# Shaping a nanobody against a DUF2442 protein

The target is a bacterial protein containing a DUF2442 domain. Its binding site spans several strands and a helical stretch near the C-terminus, with hydrophobic side chains set among charged ones.

Target sequence: MKYPRINYIEILENYKIFVIFNNGQIKIYSVSNLLNEKPFTAFRDKNLFLNAKKEQNGYGIIWNDEIDISEYEIWKNGKNIINLKNL

Starting nanobody (VHH): DVQLVESGGGLVQPGGSLRLSCAASGRTSSIAIIGWFRQAPGKAREFVVAIVITRGNSDAVSLEGRFTISRDNAKNTVYLQINSLRPEDTAVYYCASLTIDEDDDPDGPDVDPYWGQGTLVTVSS

In silico complex, binder last:
Amino acid sequence: MKYPRINYIEILENYKIFVIFNNGQIKIYSVSNLLNEKPFTAFRDKNLFLNAKKEQNGYGIIWNDEIDISEYEIWKNGKNIINLKNL
Amino acid sequence: DVQLVESGGGLVQPGGSLRLSCAASGRTSSIAIIGWFRQAPGKAREFVVAIVITRGNSDAVSLEGRFTISRDNAKNTVYLQINSLRPEDTAVYYCASLTIDEDDDPDGPDVDPYWGQGTLVTVSS
Repeated sequence: MKYPRINYIEILENYKIFVIFNNGQIKIYSVSNLLNEKPFTAFRDKNLFLNAKKEQNGYGIIWNDEIDISEYEIWKNGKNIINLKNL
Repeated sequence: DVQLVESGGGLVQPGGSLRLSCAASGRTSSIAIIGWFRQAPGKAREFVVAIVITRGNSDAVSLEGRFTISRDNAKNTVYLQINSLRPEDTAVYYCASLTIDEDDDPDGPDVDPYWGQGTLVTVSS
């Protein structure tokens, strides 16, 4: 099954990530519950967390060679906010 | 309350260009999305393009290259540039403001959409 790709990301306060998918769905994904699990313990350095980048083709969010989060994880476990195409 | 006023609609020929304006007034939040939508006669309203506005940044979210969105921060106005107009672009164009008030609300962030009244674009040969 094919999942939507990420079109846009923005880092929010409190370890949250604002994400717009290419199908218009907006989600907010929190990494707060991951902060005690490797490799995500590195996010206690806020400068590292803030340096997130969308993978060029929208297949994930990348912080470095050891830390990324897939578009699938964000799609399945992100909180639904609104879909721009259903307005 | 947020108020949105669209302007710039009118009659244009195919292949032409048009610039629509959306003037916003009222409260803003930490994340705002201003989007353009359109509704052709007898059809459902559809998403055209949006711009995401955060506390120091704004970035466009575009699905099609003929539509360009931009913002004038000093005037709190968002513009939609439509190029290479086609008869099927005939529609009422609406701007909408979505504010996402992210706080520690246990029910999650609030989304609070506001709509303008629309501006008519007619493309005819």

Every structure and outcome here comes from computer prediction, and none has been measured in the laboratory. Residues are numbered sequentially along each chain, without an antibody numbering scheme.

At the start, the binder's CDR1 loop meets target Leu12 and Phe18, and CDR2 faces target Tyr8 and Glu10. CDR3 reaches target Phe18, Ile81, Ile82 and Leu87, while the framework helps enclose the target's C-terminal end. Each design adds mutations to the template, meaning the best binder so far.

## 1. What does L98I + P113I do in CDR3?

This design comes out ahead in the prediction and becomes the template. Binder Ile98 rests against target Leu87, as leucine did, and Ile113 joins it where proline had no lasting contact. Elsewhere, binder Asp104 gains a salt bridge to target Lys16, while binder Arg45 loses its hydrogen bond to the Leu87 backbone. Fuller hydrophobic cover of Leu87 may explain the gain, though neither mutation is tested alone.

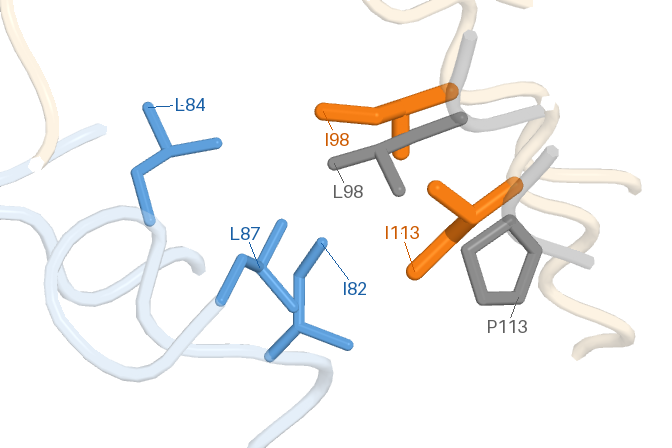
L98I + P113I beside target Ile82, Leu84 and Leu87, with old side chains gray, new ones orange and target residues blue. Here and below, any dashes link polar atoms that lie close in one sampled model; the description keeps to bonds found in a majority of the models.

## 2. How does I98D + P109V fare?

It falls far behind in the prediction. In the template, these CDR3 positions touch target Leu87 and Ile81 respectively, but the mutant cannot be placed reliably on the target. Burying a charged aspartate beside a leucine is a plausible cause, although the pair does not separate the two effects.

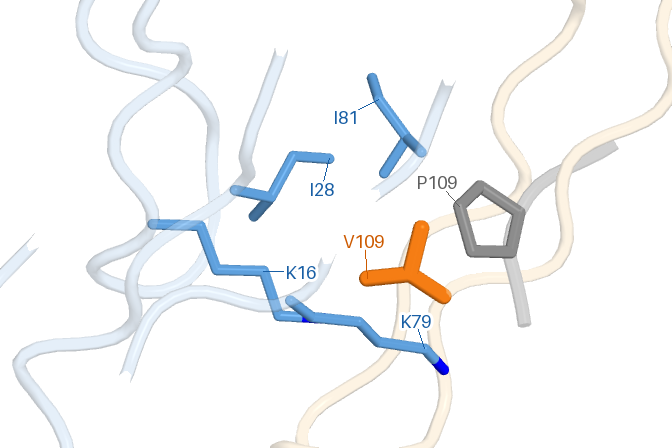
P109V with target Lys16, Ile28, Lys79 and Ile81.

## 3. What happens with V52W in CDR2?

The prediction puts it behind the template. Binder Val52 touches target Tyr8; tryptophan keeps that contact, reaches target Ile20 and Leu84, and hydrogen-bonds to target Asn7. However, binder Ile31 leaves target Leu12 and Phe18, and binder Thr54 leaves target Glu10. The large ring seems to make its contacts at its neighbours' expense.

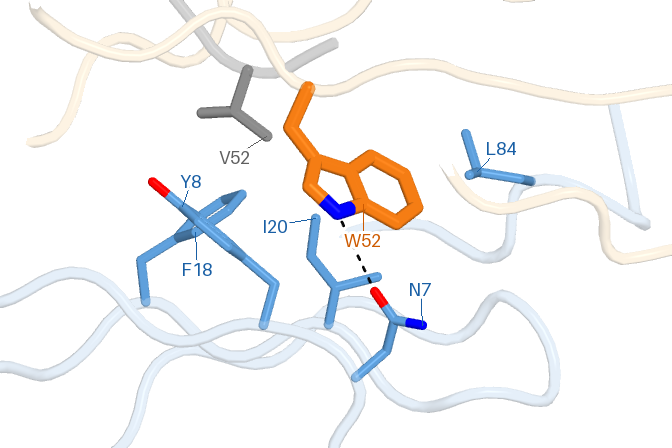
V52W among target Asn7, Tyr8, Phe18, Ile20 and Leu84.

## 4. Where does V52F + T54E land?

This CDR2 pair comes out behind in the prediction. Binder Phe52 extends from target Tyr8 to Glu10 and Phe18, but binder Glu54 gives up threonine's contact with Glu10, perhaps through charge repulsion. In CDR3, Ile100 loses target Phe18 and Ile26, and the Asp104 salt bridge disappears. Bulk, charge or both could be responsible.

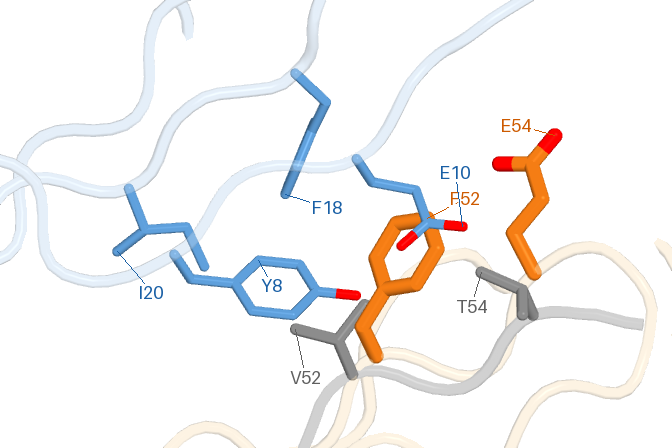
V52F + T54E near target Tyr8, Glu10, Phe18 and Ile20.

## 5. What is the effect of I113F?

The design trails the template in the prediction. Binder Phe113 touches target Ile82 as well as Leu87, but binder Ile98 shifts from Leu87 to Ile82, and framework Trp115 also loses Leu87. The ring may crowd the cluster around that leucine, at a cost that a new contact between binder Leu63 and target Lys85 does not offset.

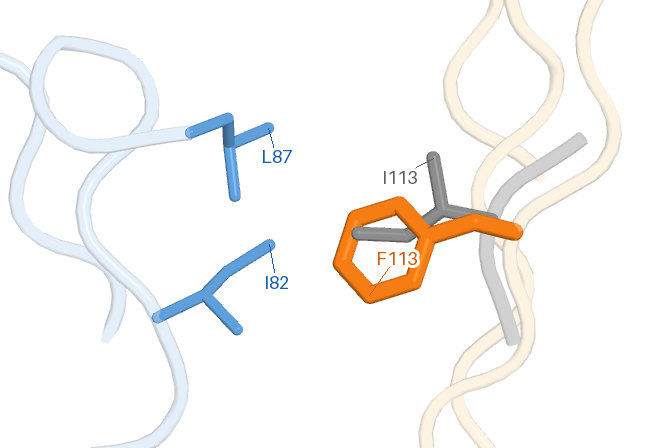
I113F beside target Ile82 and Leu87.

## 6. How does I33F + D59E compare?

It comes out far behind in the prediction. In CDR1, Ile33 only grazes target Phe18 and Ile26, whereas Phe33 lies against target Leu84. In CDR2, Glu59 keeps aspartate's contact with target Tyr8. New contacts appear, including a salt bridge from binder Arg55 to target Glu13, but binder Ile31 loses target Leu12 and Phe18, and binder Phe47 loses target Lys85. This suggests a shifted fit that cannot be assigned to either mutation alone.

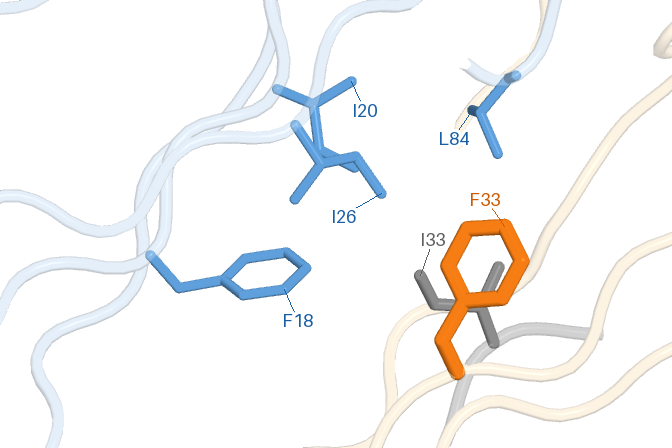
I33F with target Phe18, Ile20, Ile26 and Leu84.

## 7. What comes of T54Q + I98N?

The prediction leaves this design far behind. The template's Thr54 touches target Glu10 and its Ile98 touches target Leu87, but the mutant gives no dependable complex to compare. Like design 2, it puts a polar side chain at binder position 98. That points to a hydrophobic requirement there, although both designs carry a second mutation.

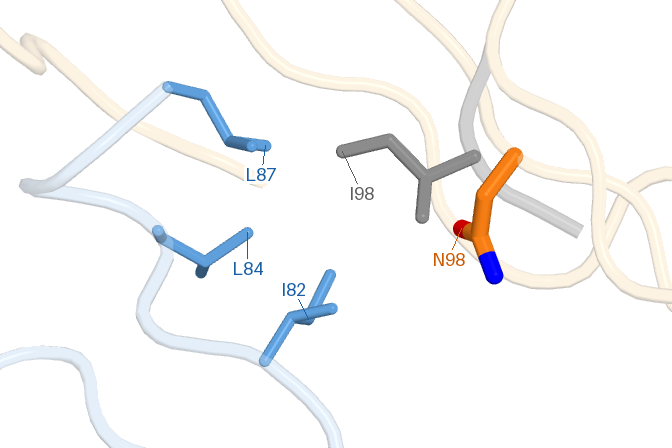
I98N, laid onto the earlier design's pose, near target Ile82, Leu84 and Leu87.

## 8. What does D104N do in CDR3?

It comes out about level in the prediction, so the template stays. Binder Asp104 forms a salt bridge with target Lys16, while neutral asparagine only brushes target Asn14 and Lys16. The bridge appears to contribute little, as often happens when water competes for charged groups.

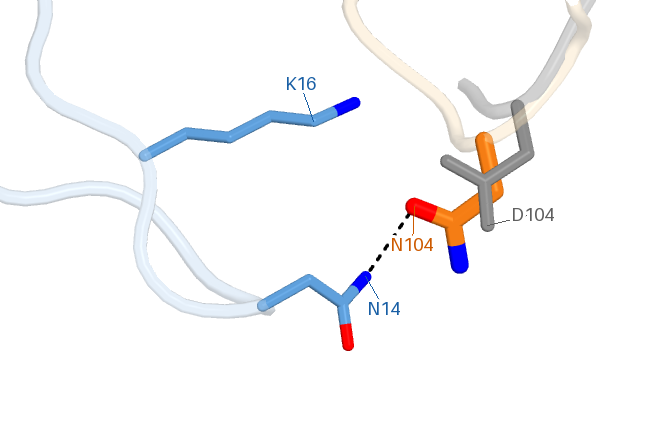
D104N beside target Asn14 and Lys16.

## 9. How does V52Y fare?

This design ends up behind in the prediction. Binder Tyr52 adds target Phe18 and Ile20 to valine's contact with target Tyr8, while binder Ile100 loses target Ile26. Every design with an aromatic residue at position 52 has now trailed, suggesting that compact valine fits this space better despite touching less.

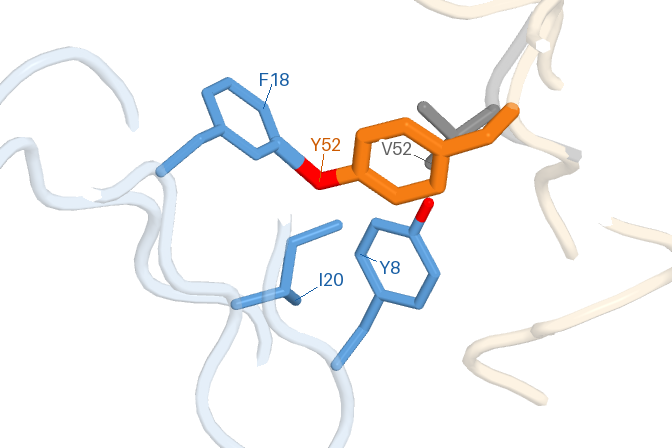
V52Y with target Tyr8, Phe18 and Ile20.

## 10. What happens with T54I in CDR2?

The design moves ahead in the prediction and becomes the template. Where threonine touches only target Glu10, binder Ile54 also reaches target Leu12 and Phe18. Binder Arg55 gains a hydrogen bond to the backbone of target Ile11, and binder Asp59 gains one to target Tyr8, though binder Ile100 loses target Phe18 and Ile26. Isoleucine keeps threonine's branched shape but replaces its hydroxyl with hydrocarbon, which probably suits this nonpolar patch.

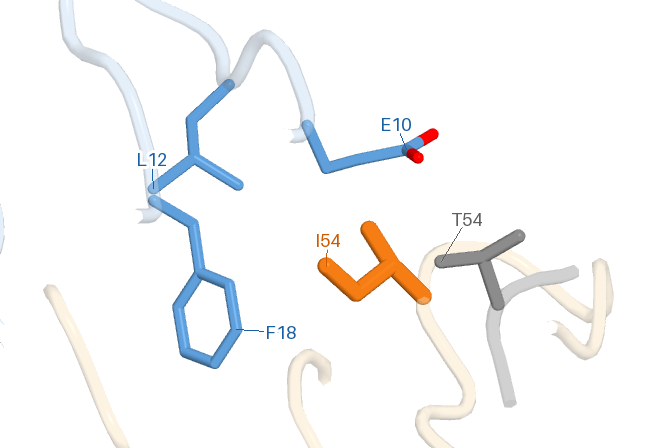
T54I beside target Glu10, Leu12 and Phe18.

## 11. Where does I54T + I113L land?

It drops behind in the prediction. Binder Thr54 hydrogen-bonds to target Glu10 but gives up target Leu12 and Phe18, and the hydrogen bonds just gained by binder Arg55 and Asp59 vanish. Binder Leu113 keeps target Leu87 but misses Ile82, which isoleucine reaches in this template. Given design 10, the reversal at position 54 could explain the setback, leaving leucine's share uncertain.

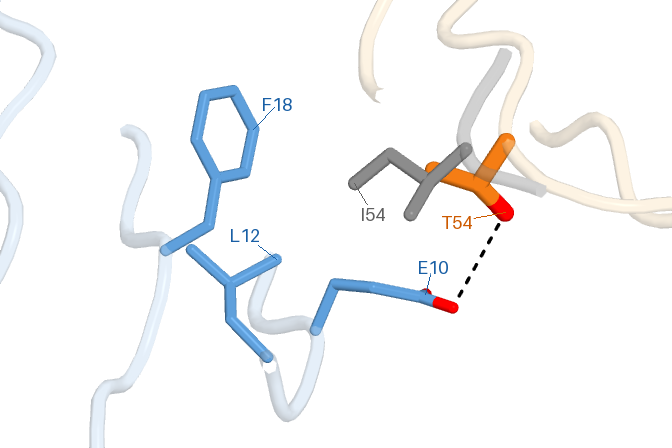
I54T with target Glu10, Leu12 and Phe18.

## 12. What is the effect of T99L + P109V?

This CDR3 pair comes out ahead in the prediction, and both mutations enter the template. Binder position 99 has no lasting target contact before or after. Binder Val109 keeps proline's contact with target Ile81 and adds target Lys79, whose long side chain offers a hydrocarbon surface. That packing may help, but so might an indirect effect of Leu99 on the loop. The result also strengthens the suspicion that I98D caused the trouble in design 2.

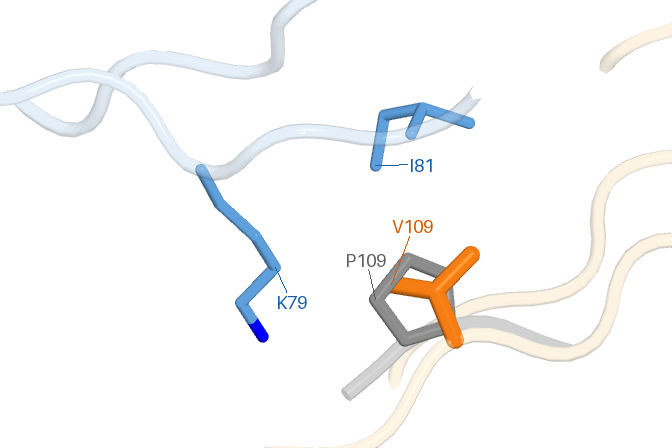
P109V beside target Lys79 and Ile81.

## 13. What does D112K do in CDR3?

The prediction is essentially unchanged, and the template keeps Asp112. Neither aspartate nor lysine makes a persistent contact with the target here, which probably explains why even a charge reversal matters so little.

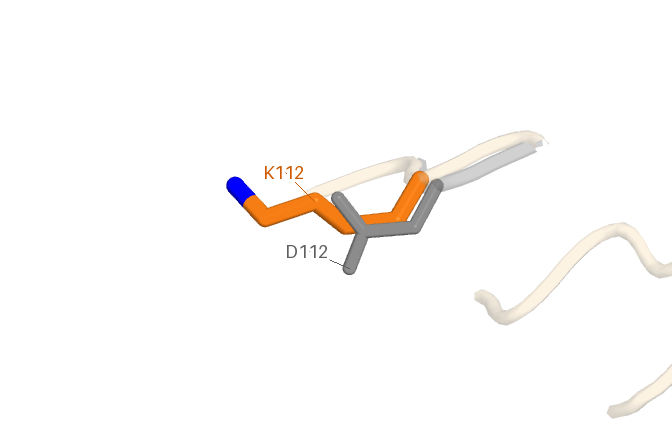
D112K, with no target residue near enough to draw.

## 14. How does E102L + D110P compare?

It finishes about even in the prediction and is not carried forward. In CDR3, Glu102 forms a salt bridge with target Lys16 and touches target Ile28. Leucine replaces this with packing against target Leu12, Lys16 and Ile28, possibly an even trade. Binder position 110 has no stable contact as either aspartate or proline.

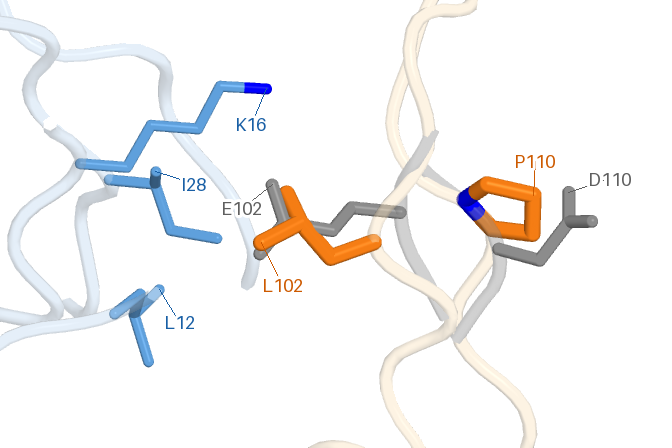
E102L + D110P with target Leu12, Lys16 and Ile28.

## 15. What comes of D110P alone?

The prediction shows no real change, so the template stands. Binder Pro110 again finds no steady partner, although binder Asp103 gains a backbone hydrogen bond to target Lys16. Read alongside design 14, this suggests that neither mutation there masks a large effect of the other.

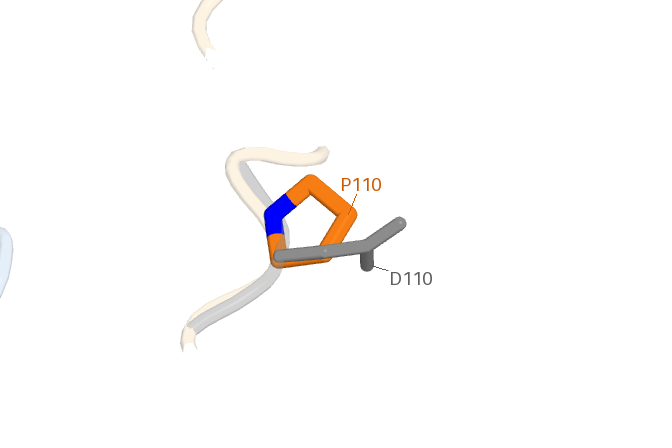
D110P, with no target residue close enough to show.

## 16. How does R55N + D112K fare?

It runs level with the template in the prediction and is set aside. In CDR2, Arg55 hydrogen-bonds to the backbone of target Ile11 and pairs with target Glu13, whereas asparagine merely grazes Glu13. Binder Lys112 stays unengaged, and CDR3 contacts reshuffle around target Ile82 and Leu87. Arginine's polar links look dispensable.

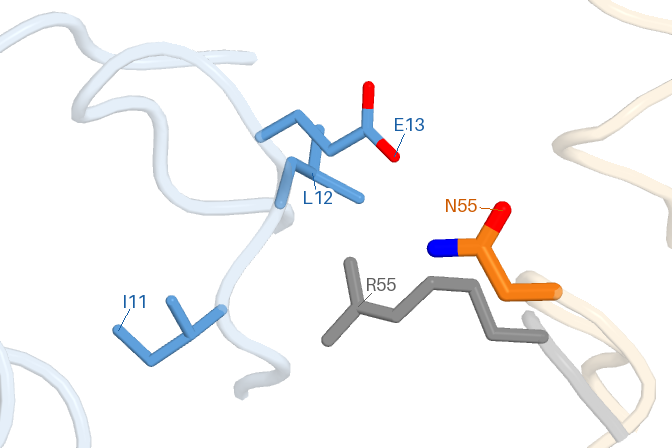
R55N near target Ile11, Leu12 and Glu13.

## 17. What happens with R55M?

This design also roughly ties in the prediction, and the template keeps Arg55. Methionine loses both polar links and only skims target Glu13, while binder Glu102 gains a salt bridge to target Lys79. With two quite different replacements tolerated, position 55 seems not to need a positive charge.

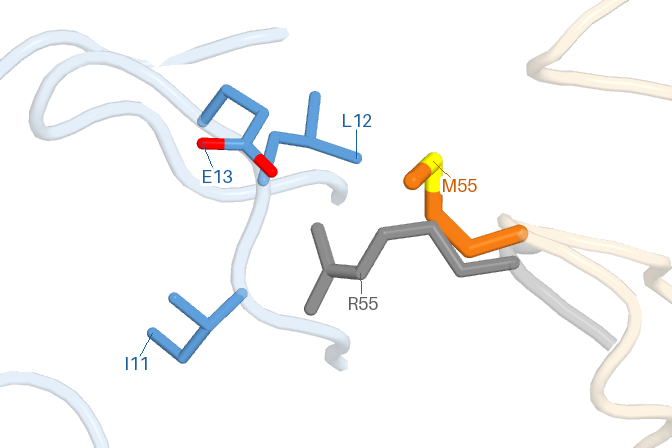
R55M beside target Ile11, Leu12 and Glu13.

## 18. What is the effect of E102I?

It comes out neither ahead nor behind in the prediction and is not kept. Binder Ile102 retains glutamate's contact with target Ile28 but loses the salt bridge to target Lys16. As in designs 8 and 14, pairing a charge with that lysine appears optional.

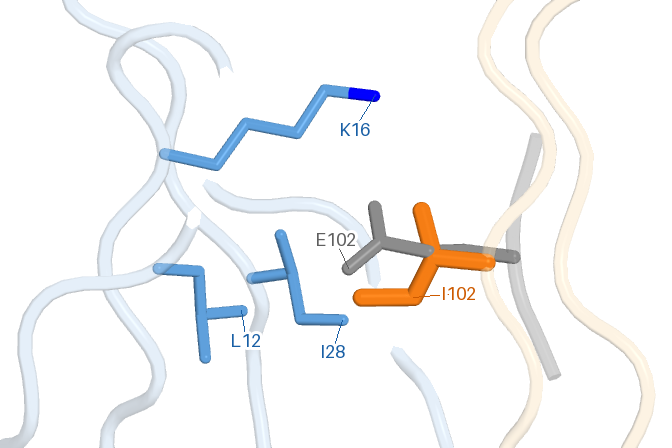
E102I with target Leu12, Lys16 and Ile28.

## The resulting binder

Design 12 is the best overall and comes out far ahead of the starting nanobody, with a confidently predicted interface. It carries T54I + L98I + T99L + P109V + P113I.

Final sequence: DVQLVESGGGLVQPGGSLRLSCAASGRTSSIAIIGWFRQAPGKAREFVVAIVIIRGNSDAVSLEGRFTISRDNAKNTVYLQINSLRPEDTAVYYCASILIDEDDDPDGVDVDIYWGQGTLVTVSS

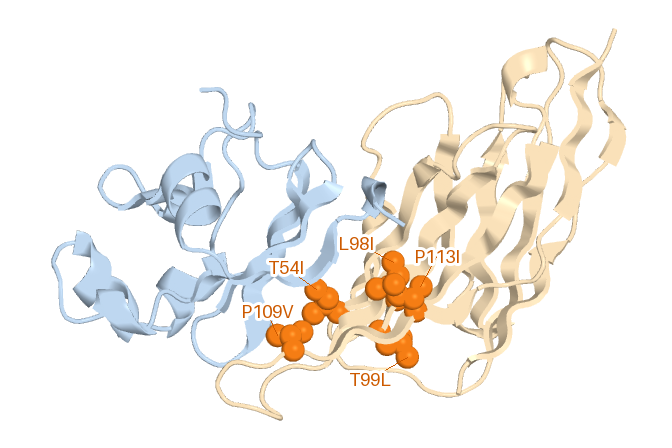
The whole final complex, with the target pale blue, the binder pale orange and side chains that differ from the start as orange spheres.

## What this target wants from a binder

The predictions favor medium-sized, branched hydrophobic side chains on three patches. Binder Ile54 covers target Leu12 and Phe18 alongside binder Ile31, and is the only gain traced to a single mutation. Binder Ile98 and Ile113 surround target Leu87 together with framework Phe37 and Trp115. Binder Val109, introduced with Leu99, lies against target Lys79 and Ile81. The predictions also favor keeping a compact valine at binder position 52, against target Tyr8.

Charge at binder positions 55, 102, 104, 110 and 112 appears to matter little, even where it forms a salt bridge. The changes to avoid are aromatic rings at binder positions 52 and 113 and, judging from paired mutations, polar or charged residues at 98. Binder Phe33, Glu59, Glu54 and Gln54 also deserve caution, though each appears only in a pair. Overall, the predictions favor filling this target's hydrophobic patches with side chains small enough to preserve the surrounding fit.